# Antibody variants against bacterial glutaredoxin GrxC

Target, GrxC: MLTVYAAAWCPHCTKTVEFLKKHGIAFTYMEIEDQPEDVIDKIIQVNGGDDWVVPTLAYNGKWREGRFYNERTLLSDLKALGVPV

Starting antibody Fv: VH: QVQLQQSGPRLVRPSQTLSLTCAISGDFDPDKIYIWSWIRQSPSRGLEWLGRTYYTSKWYNDYAVSVKSRITVNPDTSRNQFTLQLNSVTPEDTALYYCARVLNSDDIFSYDVFGYWGQGTLVTVSS VL: QSALTQPASVSGSPGQSITISCTGTSSDVRRYRFVNWYQQHPDKAPKVLLYEVSKRPSGVSSRFSGSKSGNTASLTISGLQAEDQADYHCSSGLFGGQVVFGGGTKLTVL

Computed backbone of the complex, before any changes:
């Protein structure tokens, strides 16, 4: 199952979630501000070690760092993660 | 170039609604998200963020906790502007009000870097 | 809600380096994200000087640098010049999407 680490106040997270819903892509939403420290530390690591960035994606042990929303990039990244699109 | 031009009354009586308008000019990329904000400044409280509005598939608002019960920020796409309404004002709402736009370059990961500012409107709340 | 604390004023002579601090008052350091810095000359709107701790917009001199350790961000101005005399404000995003500013620091160049 695709996991989306996001914040409710993040516009790029909102647009990413809207895209996933519009295209019928199954996902689990995880509010970053509610996550335990080991999850936040992993997300920091995925994003280069300075701070956490959202939205960050995870699928079957693969990770995609946080990015501003772009439809083409998101689609390419989902395919690279192996998400059925 | 993005430019923000403010308008609105400079004197508002207590208990009334403060209304300000920010007119937007410049080019924008329809594939980017633009975050429009209001910030005020007073000698006693310094700079205060009041709220923001942005569009993804619909318009969203986030407001500062201190004013959340009294504030509305409205986009007006037909006039390329957005407005601030602050209800039930008191003399404590006397301030220099700014509209602002957040930077949205691809290398920016925060949503609170105010890169473009209007000229400011000093609003006095007094009887 | 947590405030950001800045010294009310700092001063320096031309050519010196000075540092302005910005410290979060909340003990939970995870509640503060990136820190931004603004320069404000009299009767002017603030202008972004640094964003995301240490990044400089195009057109901002490399004399301005930033760092952060724990709850405290620092703005350093090297080679102080007369035009650096201004108010300096820090800001941060908080959890929940709130935005806070420091109280501001008046820099005087003597």
């Amino acid at each position: 199952m695709l996991t989306v680490y996001a914040a409710a106040w993040c516009p790029h997270c909102t647009k990413t979630v809207e895209f996933l819903k519009k295209h019928g892509i199954a996902f689990t939403y995880m509010e970053i501000e509610d996550q335990p420290e080991d999850v936040i530390d992993k997300i920091i690591q995925v994003n280069g070690g300075d701070d956490w960035v959202v939205p960050t994606l995870a699928y079957n042990g693969k990770w995609r760092e946080g990015r501003f929303y772009n439809e083409r990039t998101l689609l390419s990244d989902l395919k690279a993660l192996g998400v059925p699109v | 170039q993005v430019q923000l031009q403010q308008s609105g009354p400079r004197l508002v009586r207590p208990s009334q609604t403060l209304s300000l308008t920010c007119a937007i000019s410049g080019d924008f990329d329809p594939d980017k998200i633009y975050i429009w904000s209001w910030i005020r400044q007073s000698p006693s409280r310094g700079l205060e963020w009041l709220g923001r509005t942005y569009y993804t598939s619909k318009w969203y608002n986030d407001y500062a906790v201190s004013v959340k019960s009294r504030i509305t920020v409205n986009p007006d796409t037909s006039r390329n502007q957005f407005t601030l309404q602050l209800n039930s004002v008191t003399p404590e709402d006397t301030a220099l009000y700014y509209c602002a736009r957040v930077l949205n370059s691809d290398d920016i990961f925060s949503y609170d870097v105010f890169g473009y500012w209007g000229q400011g409107t000093l609003v006095t709340v007094s009887s | 809600q947590s405030a950001l604390t800045q010294p009310a004023s700092v001063s320096g002579s031309p050519g010196q380096s000075i540092t302005i601090s910005c410290t979060g008052t909340s003990s939970d350091v995870r509640r503060y994200r990136f820190v931004n810095w603004y320069q404000q000359h009299p009767d002017k709107a603030p202008k972004v000087l640094l964003y995301e701790v240490s990044k400089r917009p195009s057109g901002v001199s490399s004399r301005f640098s930033g760092s952060k350790s724990g709850n405290t961000a620092s703005l350093t101005i090297s080679g102080l010049q007369a035009e650096d005399q201004a108010d300096y404000h820090c800001s941060s995003g908080l959890f929940g999407g709130q935005v806070v500013f420091g109280g501001g620091t008046k820099l005087t160049v003597l």

The site centered on the target's Trp9–His12 segment and the helix continuing to Glu18, together with Glu33, the Asp51–Val54 loop and Phe68. Antibody residues carry H: or L: for the heavy or light chain and are numbered sequentially along each; target residues have no prefix.

All structures and binding effects were computed, and would need confirming by experiment. Each variant was compared with the parent sequence, the best design up to that point.

## 1. H:I33V/H:S105Y/L:R30Y

H:Ile33 lay against Pro11, His12 and Lys15, while H:Ser105 grazed Phe68 and L:Arg30 grazed Gln35, Glu37 and Ile40. The variant came out far behind in the prediction. It could not be placed reliably on the target, and no single replacement could be blamed.

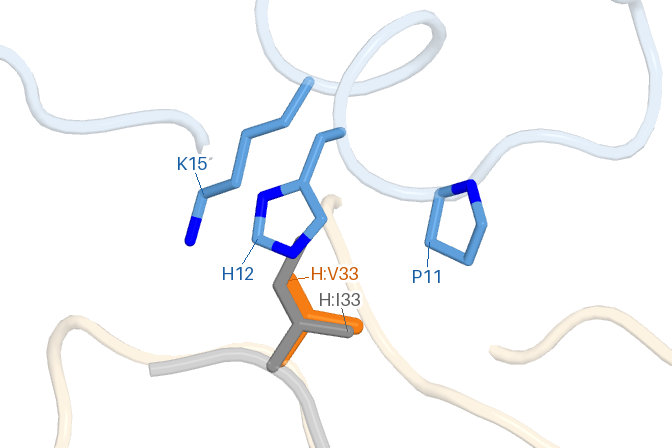
H:I33V overlaid on the parent pose, with the old side chain gray, the new one orange, and target Pro11, His12 and Lys15 blue. Each close-up shows one of several predicted models, with close polar atoms joined by dashes; the text goes by what most predictions agree on, which may be fewer bonds.

## 2. H:R52M

H:Arg52, in CDR-H2, made only marginal contact with Trp9. Methionine was predicted to impair binding severely. No dependable complex emerged, suggesting that arginine's charge or hydrogen-bond donors mattered more than its slight contact implied.

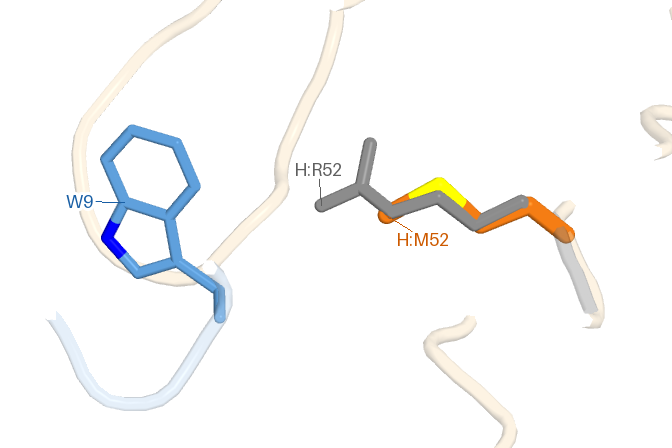
H:R52M overlaid on the parent pose beside Trp9.

## 3. H:W59V/L:F95Y/L:G96M

H:Trp59 had no consistent target contact. In CDR-L3, L:Phe95 rested on Glu33 and Trp52, and the L:Gly96 backbone hydrogen-bonded to Glu33. The result was a large predicted loss, with no reliable binding geometry. Replacing glycine may have strained the loop, although that effect was not isolated.

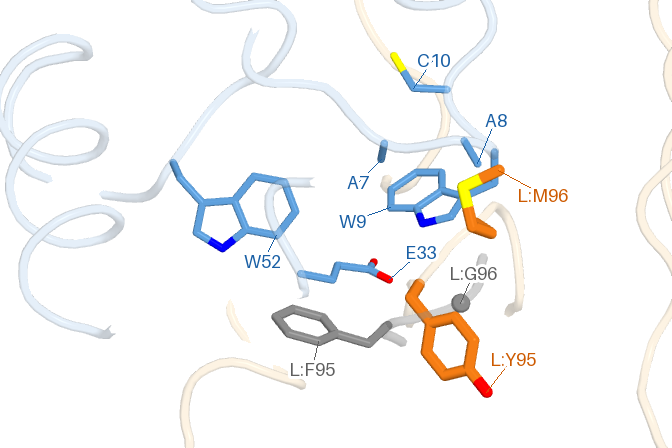
L:F95Y/L:G96M overlaid on the parent pose near Trp9, Glu33 and Trp52.

## 4. H:I108F/L:R31P/L:F95L

H:Ile108 brushed Phe68, L:Arg31 lacked a stable target partner, and L:Phe95 met Glu33 and Trp52. By the model, this variant was far less likely to bind. Its placement was uncertain; proline may have distorted CDR-L1, but either other replacement could have contributed.

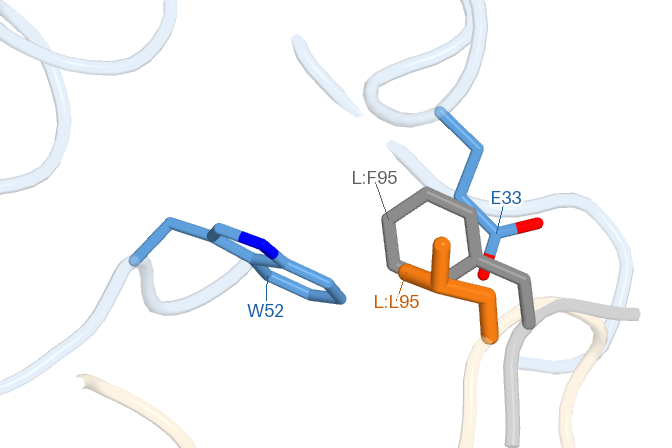
L:F95L beside Glu33 and Trp52.

## 5. H:F109E/H:Y111E/L:G96M

In CDR-H3, H:Phe109 covered Val53, while H:Tyr111 contacted Trp9 through His12 and Phe68 and hydrogen-bonded to the Val54 backbone. L:Gly96 bonded to Glu33. Predicted binding fell sharply, and no clear pose remained. Burying carboxylates on a largely nonpolar patch was probably costly, though the lost glycine may also have mattered.

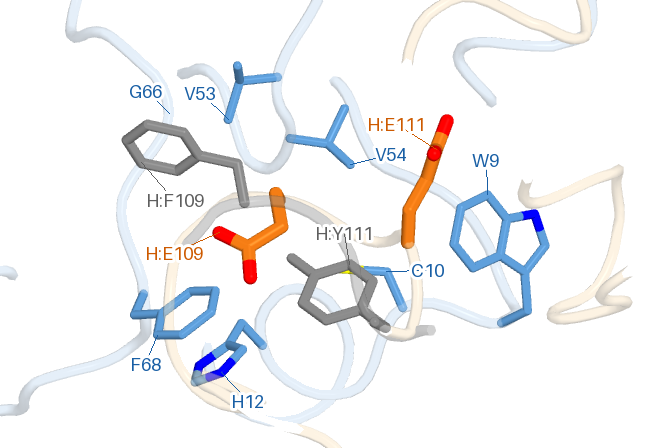
H:F109E/H:Y111E overlaid on the parent pose near Trp9, His12, Val53 and Phe68.

## 6. L:F95R

Arginine replaced the ring of L:Phe95, which lay against Glu33 and Trp52. The variant came out ahead in the prediction and became the parent sequence. L:Arg95 kept contact with Glu33, hydrogen-bonded to its backbone and formed a salt bridge with Asp34. Elsewhere, H:Arg52 gained a hydrogen bond to the Trp9 backbone. A flexible, positive side chain apparently suited this acidic patch better than a ring.

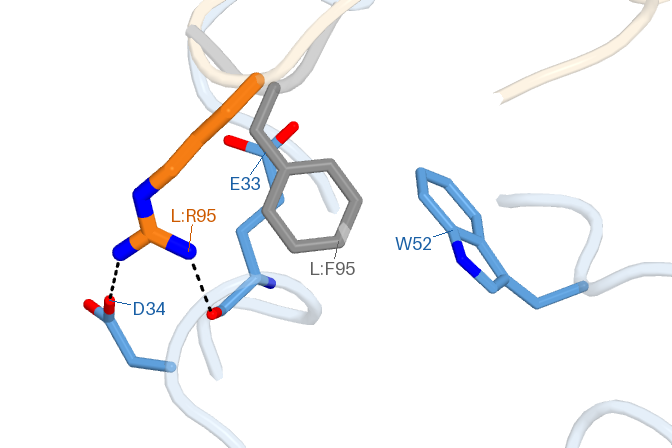
L:F95R with Glu33, Asp34 and Trp52.

## 7. H:I35V/H:D106E

H:Ile35 sat against Pro11, and H:Asp106 lightly touched Phe68. The pair was predicted to improve binding and was carried forward. H:Val35 only grazed Pro11, H:Glu106 remained marginal at Phe68, and H:Tyr111 lost its contact with Trp9. These contacts did not explain the gain.

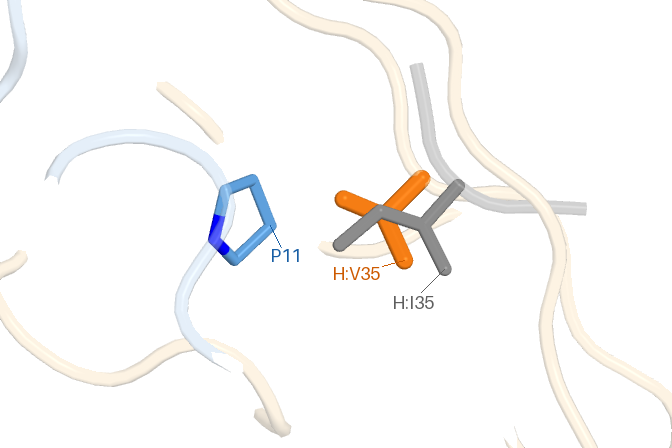
H:I35V next to Pro11.

## 8. H:Y54R/L:R33Q/L:F34Y

H:Tyr54 contacted Pro11 and L:Phe34 contacted Asp51, while L:Arg33 lay along Trp52 and by now formed a salt bridge with Asp51. The variant fell far behind in the prediction. H:Arg54 touched Trp9 and hydrogen-bonded to Thr14 and the Ala8 backbone, but L:Gln33 scarcely reached Asp51 and L:Tyr34 held no lasting contact. Losing the grip on Asp51 and Trp52 probably outweighed the new heavy-chain contacts.

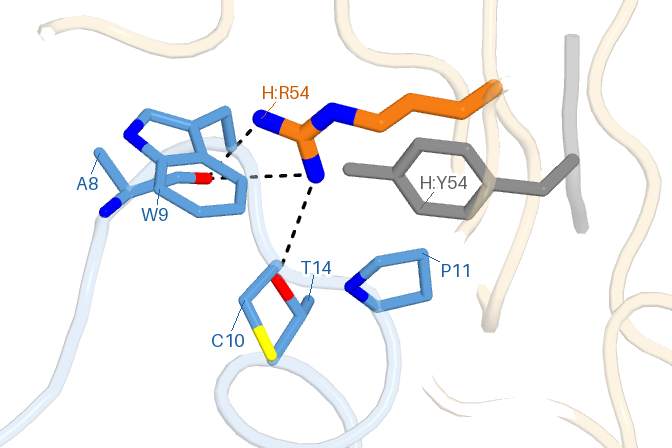
H:Y54R with Ala8, Trp9, Pro11 and Thr14.

## 9. L:R33N

This replacement changed only L:Arg33, the partner of Asp51 and Trp52. A large predicted loss followed, and the complex was poorly defined. Short, neutral asparagine presumably could supply neither the charge pairing nor the long surface against tryptophan, consistent with the glutamine in variant 8.

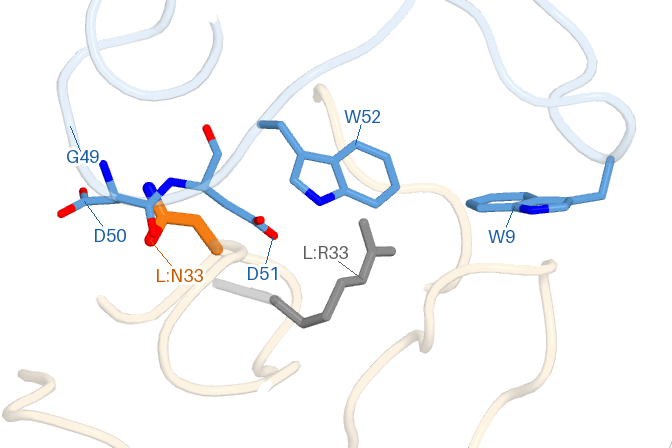
L:R33N overlaid on the parent pose near Asp50, Asp51 and Trp52.

## 10. H:S110T/H:Y111Q/L:R95K

H:Ser110 had no regular target contact, H:Tyr111 lay against Cys10, Pro11 and His12, and L:Arg95 engaged Glu33 and Asp34. The model rated the variant more likely to bind, making it the parent sequence.

H:Thr110 now met Val53, and H:Gln111 hydrogen-bonded to Asp51. H:Phe109 added contacts with His12 and Arg67, and H:Lys32 reached Phe68. L:Lys95 kept the positive charge against Glu33 without arginine's hydrogen bond or salt bridge. A better-seated CDR-H3 was a plausible cause, though the replacements were not separated here.

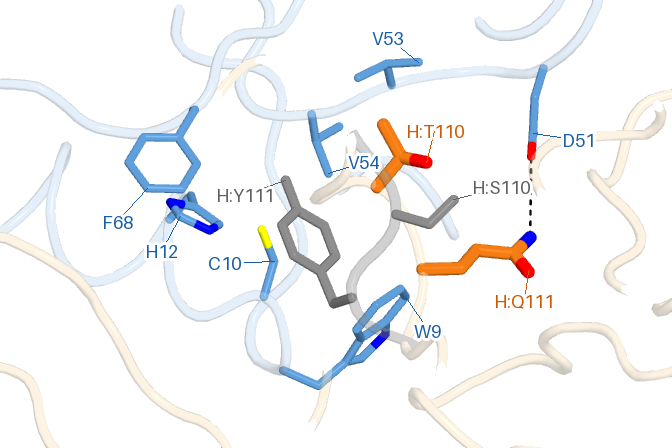
H:S110T/H:Y111Q near Cys10, His12, Asp51 and Val53.

## 11. H:R52F

In the parent sequence, H:Arg52 hydrogen-bonded to the Trp9 backbone. Phenylalanine was predicted to impair binding greatly. The ring found no steady partner and the pose shifted, separating H:Lys32 and H:Glu106 from Phe68 and H:Phe109 from His12. Like the methionine result, this suggested that a nonpolar side chain could not take over arginine's role in positioning the antibody.

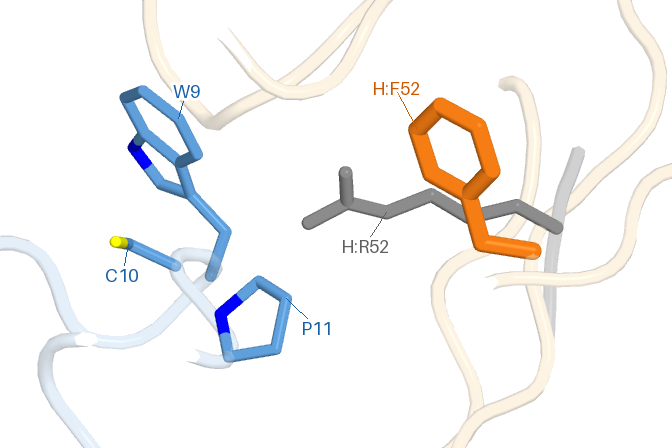
H:R52F beside Trp9, Cys10 and Pro11.

## 12. H:Q111Y

Tyrosine returned in place of H:Gln111, which hydrogen-bonded to Asp51. The variant came out behind in the prediction. H:Tyr111 leaned on Trp9 instead, and contacts were lost between H:Lys32 and Phe68, H:Phe109 and His12, and L:Tyr32 and Ile40. This isolated a benefit of glutamine in this background, perhaps because the smaller amide bonded to Asp51 while letting neighboring residues settle closer.

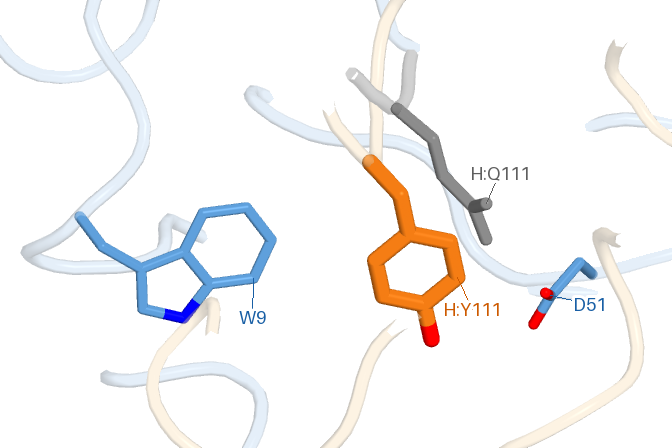
H:Q111Y with Trp9 and Asp51.

## 13. H:I33V

H:Ile33, in CDR-H1, spanned Pro11, His12 and Lys15. Shortening it by one carbon gave a predicted loss. Valine retained Pro11 and Lys15 but missed His12, so isoleucine's extra reach appeared useful. The same replacement may have contributed to the larger loss in variant 1.

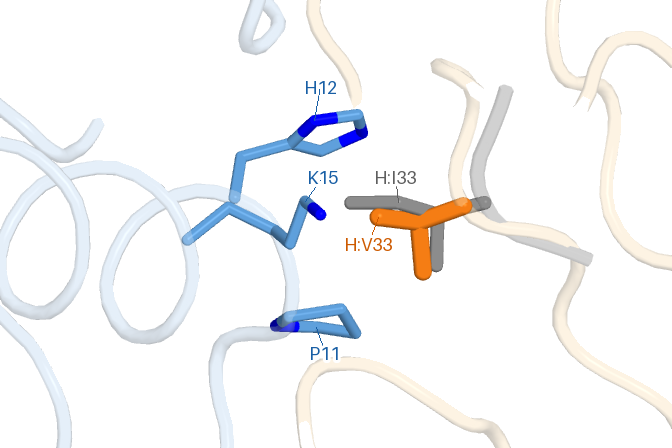
H:I33V with Pro11, His12 and Lys15.

## 14. H:Y54N

H:Tyr54 rested against Pro11. With asparagine there, the antibody was less likely to bind, by the model. H:Asn54 still touched Pro11, as H:Thr56 now did, but the hydrogen bonds from H:Arg52 to Trp9 and H:Thr56 to Glu18 disappeared, along with the contact between H:Lys32 and Phe68. The ring may have helped hold CDR-H2 in position.

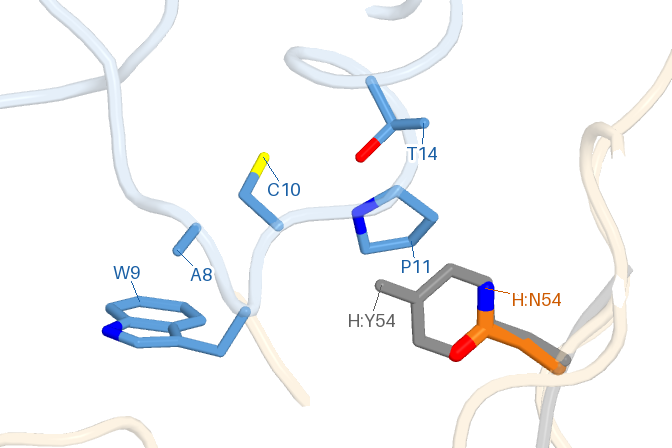
H:Y54N near Trp9, Pro11 and Thr14.

## 15. H:R52I/H:S57R/L:L94H

H:Arg52 and H:Ser57 hydrogen-bonded to the Trp9 backbone and Glu18, respectively, while L:Leu94 skimmed Glu33. The combination produced a large predicted loss and could not be positioned with confidence. Removal of H:Arg52 was a likely contributor, given variants 2 and 11, so the value of a positive charge near Glu18 remained unresolved.

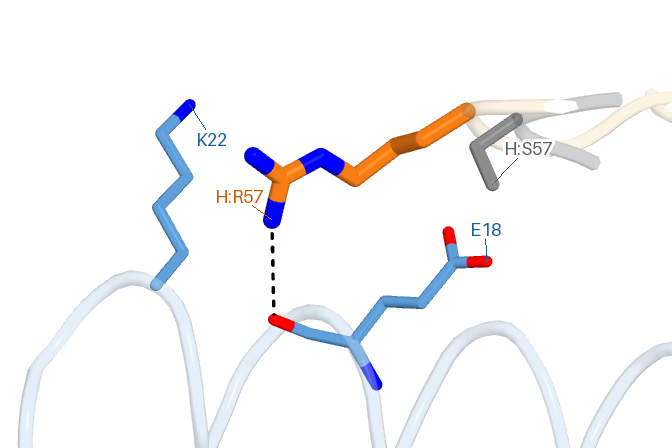
H:S57R with Glu18 and Lys22.

## 16. L:G96W

L:Gly96 hydrogen-bonded to Glu33 through its backbone. Tryptophan put the variant far behind in the prediction. The new ring met Trp9, but the pose moved, taking H:Lys32 and H:Glu106 off Phe68 and H:Phe109 off His12. The position probably had little room for bulk, in keeping with both variants that carried methionine there.

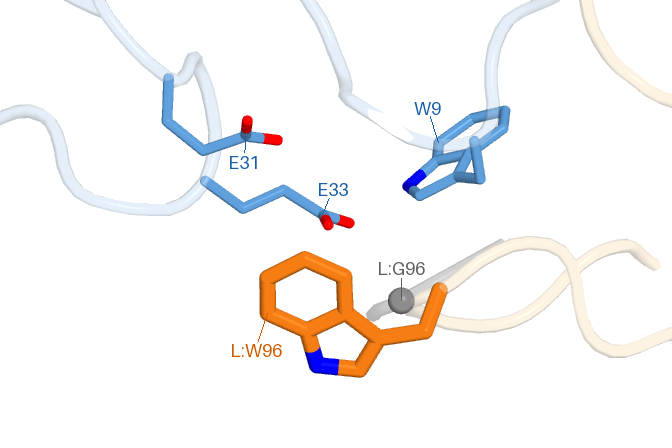
L:G96W with Trp9, Glu31 and Glu33.

## Final design and interface preferences

Variant 10 was the best overall and came out far ahead of the start in the prediction. It carried H:I35V/H:D106E/H:S110T/H:Y111Q/L:F95K.

Final antibody Fv: VH: QVQLQQSGPRLVRPSQTLSLTCAISGDFDPDKIYVWSWIRQSPSRGLEWLGRTYYTSKWYNDYAVSVKSRITVNPDTSRNQFTLQLNSVTPEDTALYYCARVLNSEDIFTQDVFGYWGQGTLVTVSS VL: QSALTQPASVSGSPGQSITISCTGTSSDVRRYRFVNWYQQHPDKAPKVLLYEVSKRPSGVSSRFSGSKSGNTASLTISGLQAEDQADYHCSSGLKGGQVVFGGGTKLTVL

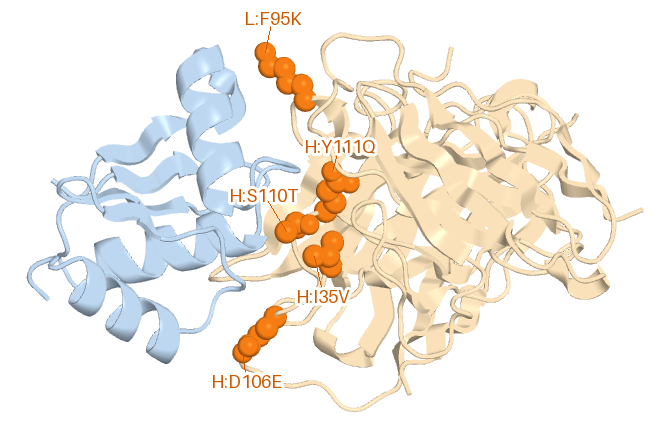
The final complex, with GrxC pale blue, the antibody pale orange and side chains that differ from the start as orange spheres.

Along Trp9–Glu18, the predictions favored arginine at H:52 to bond the Trp9 backbone, isoleucine at H:33 to reach His12, and tyrosine at H:54 against Pro11, with the small polar H:Thr56 and H:Ser57 bonding to Glu18. In CDR-H3, the preferred design spread aromatic H:Phe109 across His12, Val53 and Gly66–Phe68, with H:Thr110 also on Val53.

The acidic parts of the site were best matched in the model by polar or positive partners: glutamine at H:111 and arginine at L:33 for Asp51, and a long basic side chain at L:95 for Glu33. Aromatic L:Tyr32 covered Ile40, Ile44 and Trp52, while L:Phe34 lay against Asp50 and Asp51.

The predictions argued against nonpolar residues at H:52, shorter neutral ones at L:33 and bulk in place of L:Gly96, and less certainly against acidic residues at H:109 and H:111. They favored preserving these anchors over adding a local contact at their expense.